User: The target is a nucleotidyltransferase domain-containing protein from unclassified Sulfuricurvum.

Target sequence: MSVIPLSQEIQQQIVDSLKVLQPYKIILFGSYAYGIPRTDSDIDLVFIANEEGYKSFSERIEIKMKIMRKLDQLEQAVDVLAYTKQEWEDLQLKNSSFIREINHKGVMLENVA

Starting minibinder: MKIFVKVEAFGRIHFINIEVRREGEPPLSVEFTHKTPKNTDELSPDTIARSIAKFMKIFDLPR

Here is the predicted structure of the unmutated complex.
């Protein structure tokens, strides 16, 4: 079993590809952030839009499709969860084990102040 | 507790909708969006299992 971190080139490619969608934050989680990744491991991302309020179901589908289409050149599988700032703050308040892992061990690929 | 999974595929892009229904509680749901590796449109069964595991962590549900 071989352990390969996510290269800085791929991390930068993700950020550059998604910049046009105006991210507030992009967070890497899962194997590449705090697991034991393999070359074929999924790239797990949280995308937080630089938007207030809440998305409807259809709006969330639209942003996820846009995100995935921007990542067409990546070789690995990609998983995405997408939120507005408000939705992310609501999740922070719930403080589930998922949120605690991301806050403690997640890798911030993009973070607009 | 009942777990419902629905997958809709658009080429490499899959929407994996997971809903959990529990008696006397509102349903819980998350939609994961998964893009398969570049050389295939086929969703791995392991991907669905991992999505369910993530779902359980998001809501702190027991296994």

Reply: All structures and binding effects here are predicted by computation, not measured.

User: The first round changes the binder's phenylalanine 32 to arginine and lysine 38 to glutamine. Tell me plainly whether that helps or harms binding.

Reply: It harms predicted binding greatly, so the starting design remains the baseline. Arg32 adds a salt bridge to target Asp79, and Gln38 a hydrogen bond to target Asp72's backbone. But a charge replaces an aromatic ring against the target's hydrophobic Leu81, which may outweigh those gains.

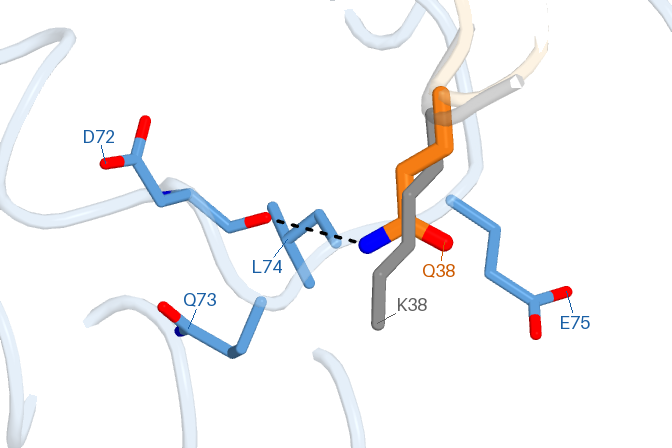
Binder lysine 38 (gray) to glutamine (orange), with target Asp72 through Glu75 in blue. Here and below, any dashes link polar atoms that lie close in one sampled model; the text goes by what most predictions agree on, which may be fewer bonds.

User: Does changing phenylalanine 15 to tryptophan and isoleucine 58 to valine make the binder less effective?

Reply: Yes, far less effective in the predictions. Val58 keeps the old contacts, but Trp15 loses target Lys64, with which binder Glu31 and Thr33 also lose interactions. The larger ring may fit this helix poorly.

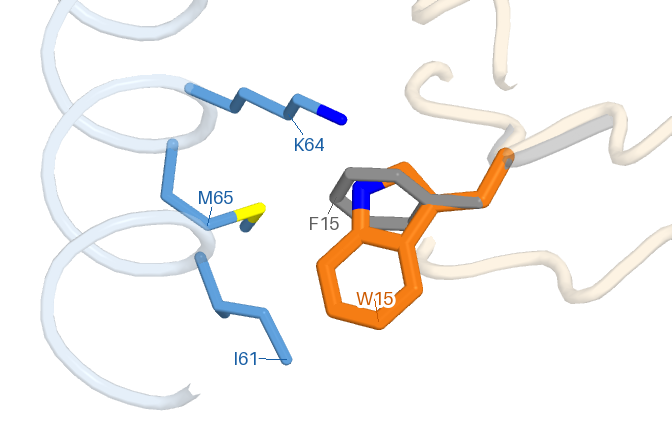
Binder phenylalanine 15 to tryptophan, beside target Ile61, Lys64 and Met65.

User: What's the outcome of glutamate 31 to glutamine with lysine 54 to arginine?

Reply: A predicted improvement, and both edits enter the baseline. Gln31 replaces a salt bridge to target Lys64 with a hydrogen bond. Arg54, like lysine, rests against target Phe29 and pairs with Asp44 and Asp79. Its broader charged group may span those acids better.

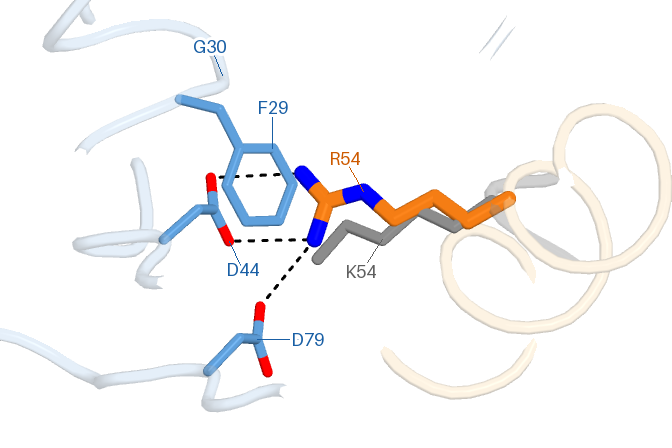
Binder lysine 54 to arginine, with target Phe29, Asp44 and Asp79.

User: How does binding shift, if at all, with lysine 35 to arginine and arginine 54 to asparagine?

Reply: Predicted binding shifts downward. Arg35 finds new hydrogen bonds to the target backbone but gives up the salt bridge to Asp72. Short, neutral Asn54 loses target Asp44 and Asp79. Either loss of charge pairing could be responsible.

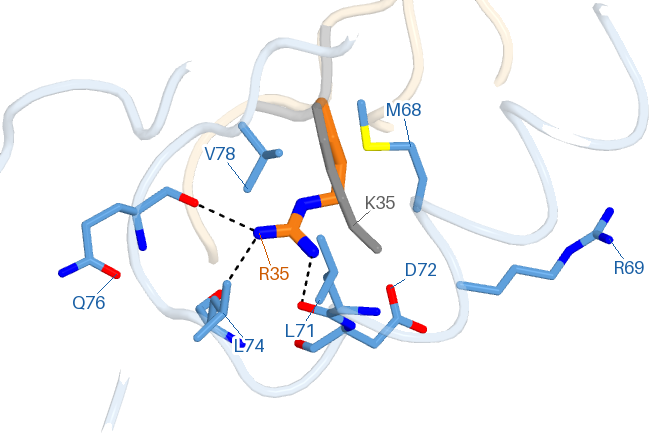
Binder lysine 35 to arginine, near target Leu71, Asp72, Leu74 and Gln76.

User: Do lysine 57 to glutamine and aspartate 60 to histidine help or harm?

Reply: Neither, really, as modelled, so the baseline stands. Gln57 drops the salt bridge to target Glu101, and His60 a hydrogen bond to target Ser97. Contact with the target's Ser96 to Phe98 stretch persists, suggesting the lost bonds are dispensable.

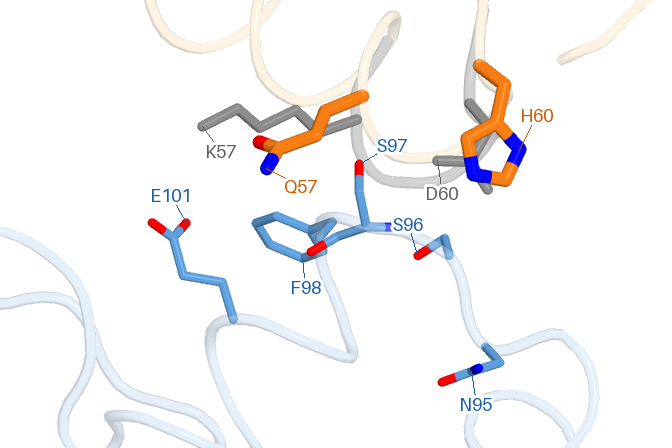
Binder lysine 57 to glutamine and aspartate 60 to histidine, with target Ser96, Ser97, Phe98 and Glu101.

User: Is the binder less effective with threonine 33 to tyrosine and lysine 35 to isoleucine?

Reply: Yes, it is predicted to be. Both side chains add hydrophobic contacts, and backbone pairing with target Val78 and Val80 survives. However, Ile35 cannot form a salt bridge with target Asp72, and packing against target Phe57, Ile61 and Met65 thins, perhaps because of the added bulk.

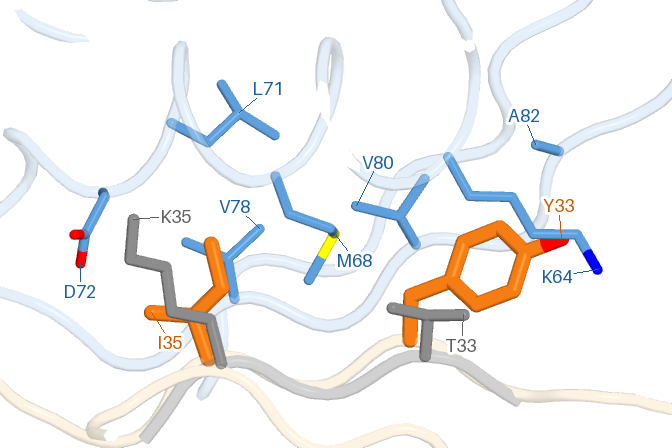
Binder threonine 33 to tyrosine and lysine 35 to isoleucine, with target Met68, Asp72, Val78 and Val80.

User: What comes of arginine 54 to methionine and aspartate 60 to glutamate?

Reply: A reduction in computed binding. Met54 lies against target Phe29 and Phe98 but has no charge for Asp44 and Asp79. Binder Arg50 picks up those acids and Glu60 pairs with target Arg100, apparently without making up the difference.

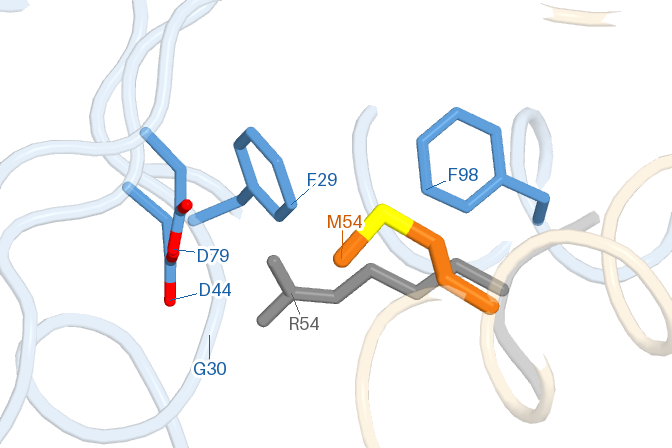
Binder arginine 54 to methionine, among target Phe29, Asp44, Asp79 and Phe98.

User: Does binding shift with lysine 35 to phenylalanine and proline 37 to tryptophan?

Reply: It shifts sharply downward in the prediction. Phe35 forfeits the salt bridge to target Asp72. Trp37 reaches well beyond proline's partner, target Ala77, but the extra contact may not repay the lost charge and loop rigidity.

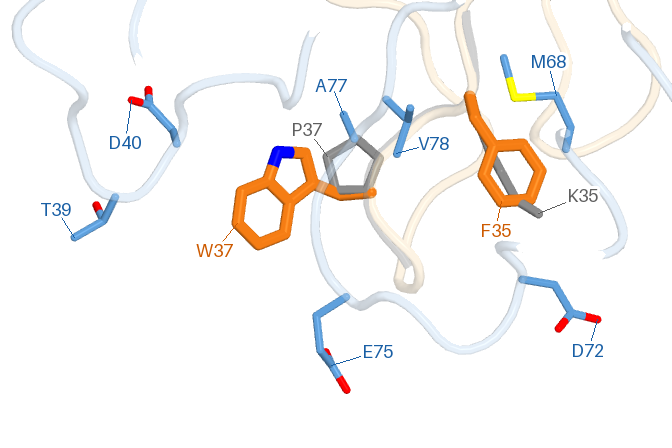
Binder lysine 35 to phenylalanine and proline 37 to tryptophan, with target Thr39, Asp40, Asp72 and Ala77.

User: This round changes threonine 33 to lysine and arginine 50 to histidine. Help or harm?

Reply: Severe predicted harm, and the binder docks differently. Lys33 loses backbone pairing with target Val80 and contact with Lys64, whose like charge may repel it. His50 loses the salt bridge to target Asp42 and finds no lasting partner.

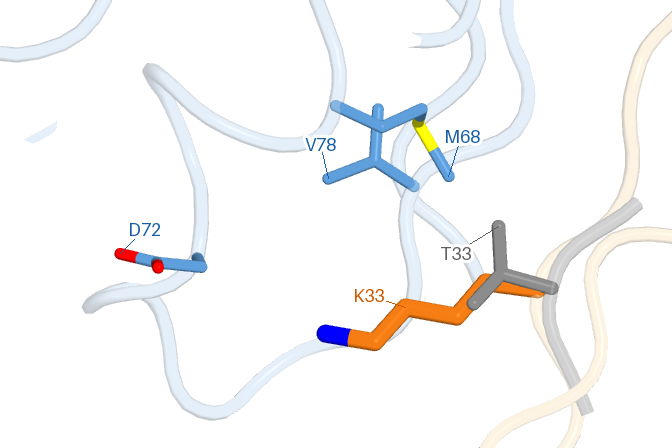
Binder threonine 33 to lysine, with the old binder overlaid on the new pose, near target Met68, Asp72 and Val78.

User: Do phenylalanine 32 to tyrosine and lysine 35 to glutamine render the binder less effective?

Reply: Yes, weaker binding is expected. Tyr32 still meets target Leu81. Gln35 stays against target Met68 but loses the hydrogen bond to its backbone and the salt bridge to Asp72, again suggesting that lysine suits this spot.

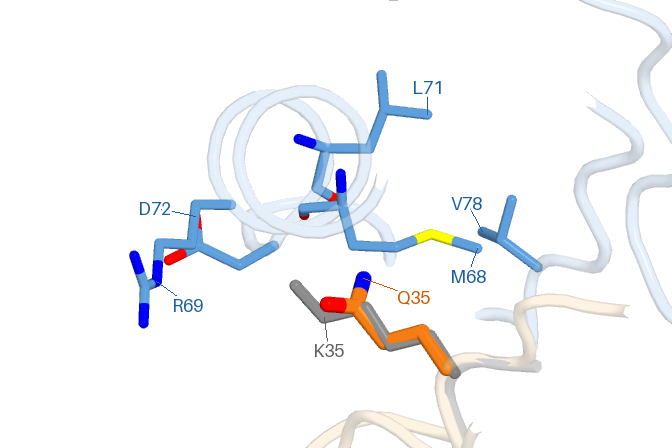
Binder lysine 35 to glutamine, beside target Met68, Asp72 and Val78.

User: What's the outcome of asparagine 17 to glutamine and lysine 57 to glutamate?

Reply: No meaningful predicted shift, and neither edit is kept. Binder residue 17 only grazes target Phe57 either way. Glu57 holds on to target Ser97 and Phe98 while facing Glu101 with a like charge, so charge seems to matter little here.

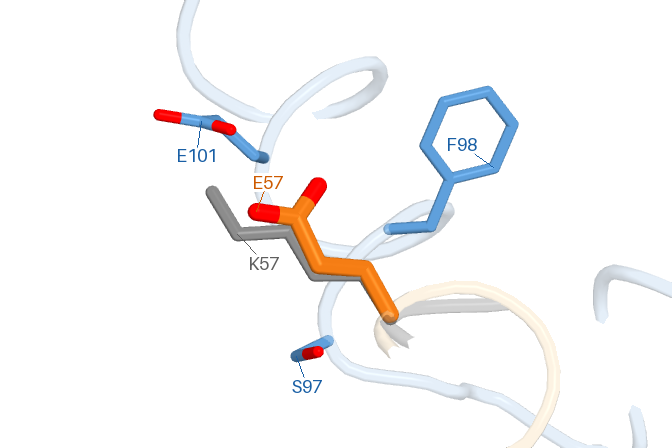
Binder lysine 57 to glutamate, with target Ser97, Phe98 and Glu101.

User: How does binding move, if at all, with lysine 57 to leucine and isoleucine 58 to methionine?

Reply: Modelled binding moves upward, and both edits join the baseline. Leu57 keeps target Phe98 while shedding polar bonds to Ser97 and Glu101. Met58 loses a hydrogen bond to target Ser96 but touches Leu81 as well as Phe98. Fuller coverage of this hydrophobic patch plausibly explains the gain.

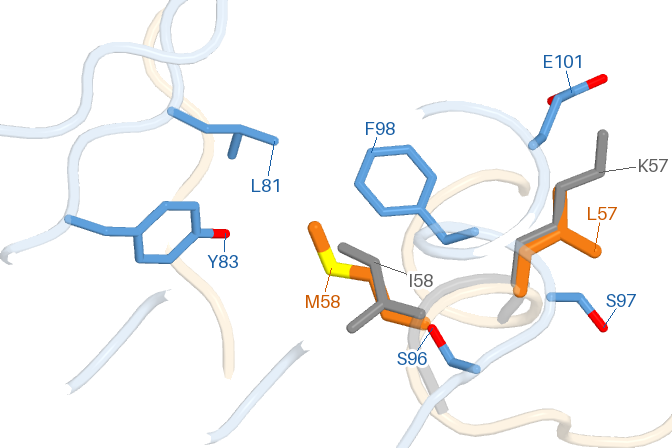
Binder lysine 57 to leucine and isoleucine 58 to methionine, with target Leu81, Phe98 and Glu101.

User: Does changing glutamine 31 to glutamate and arginine 54 to lysine help or harm?

Reply: This reversal harms predicted binding. Glu31 regains its salt bridge to target Lys64 but leaves Phe57. Lys54 keeps target Asp44 and Asp79 but leaves Phe29, and binder Arg50 lets go of Asp79. Packing around the charges may therefore matter too.

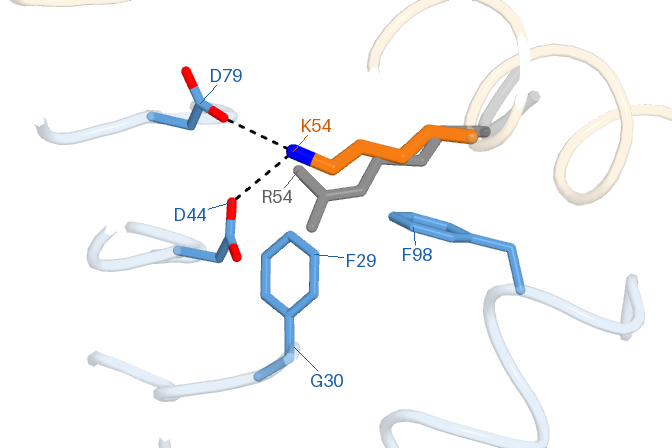
Binder arginine 54 to lysine, with target Phe29, Asp44, Asp79 and Phe98.

User: Is the binder less effective with arginine 12 to tryptophan and methionine 58 to tyrosine?

Reply: Yes, according to the prediction. Trp12 trades a hydrogen bond to target Asp72's backbone for packing along that helix, while binder Lys35 loses its salt bridge to Asp72. Tyr58 reaches target Tyr83 and Leu91 but abandons Leu81. The new contacts seem worth less than the old.

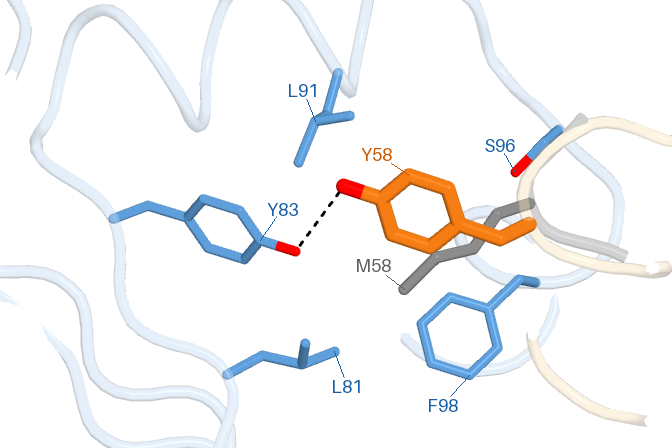
Binder methionine 58 to tyrosine, among target Leu81, Tyr83, Leu91 and Phe98.

User: What results from arginine 50 to glutamine and arginine 54 to serine?

Reply: A reduction in predicted binding. The arginines' salt bridges to target Asp42, Asp44 and Asp79 vanish, and the shorter, neutral replacements merely brush the surface. This acidic patch probably needs positive charge with reach.

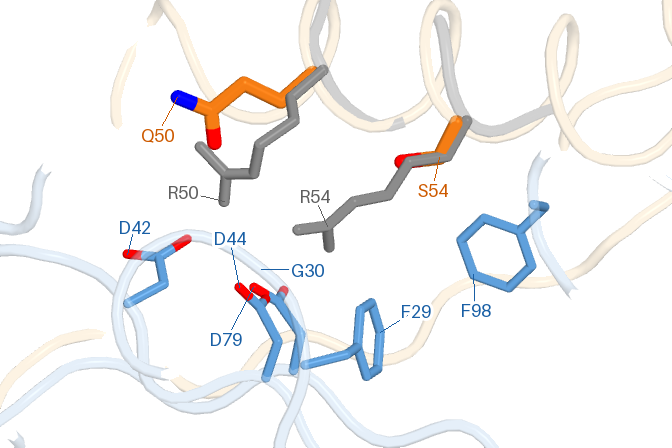
Binder arginine 50 to glutamine and arginine 54 to serine, with target Asp42, Asp44 and Asp79.

User: Is there any shift with isoleucine 13 to leucine and phenylalanine 32 to tyrosine?

Reply: Computed binding shifts downward. Leu13 keeps target Met68 but loses Met65. Tyr32 stays on target Leu81, while binder Met58 slips off it and Lys35 loses packing against target Asp72. Even conservative edits may disturb the fit.

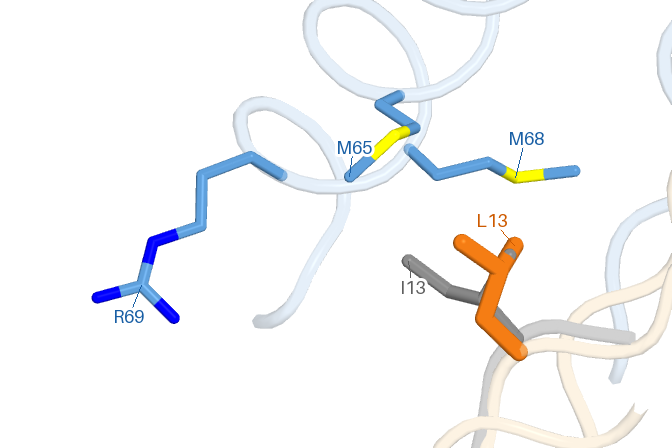
Binder isoleucine 13 to leucine, beside target Met65, Met68 and Arg69.

User: Which design is best overall?

Reply: The baseline carrying Gln31, Arg54, Leu57 and Met58. It is predicted to bind better than the start, with a confidently modelled interface.

Its sequence: MKIFVKVEAFGRIHFINIEVRREGEPPLSVQFTHKTPKNTDELSPDTIARSIARFMLMFDLPR

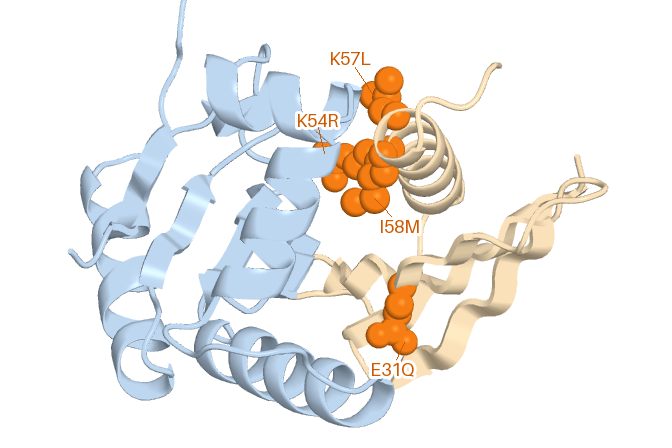
The final complex, with the target pale blue, the binder pale orange and side chains that differ from the start as orange spheres.

User: What does this target want from a binder?

Reply: The edits come in pairs, so individual preferences are inferences. The predictions favor a binder strand pairing with target Val78 and Val80, with compact Thr33 and with Lys35 reaching target Asp72. They favor long, positive side chains at binder positions 50 and 54, particularly arginine, for target Asp42, Asp44 and Asp79.

Hydrophobic fit appears to supply much of the rest: binder Ile13 and Phe15 against the target helix around Met65, and binder Phe32, Leu57 and Met58 over target Leu81 and Phe98. Neutral, polar Gln31 suits target Phe57 and Lys64, while binder position 57 tolerates varied chemistry.

The predictions disfavor replacing the binder's Lys35, neutralizing position 54, adding polarity at 32, or putting bulkier side chains at 15 and 33. Extra contacts tend not to pay when they cost the Lys35 or Arg54 salt bridges.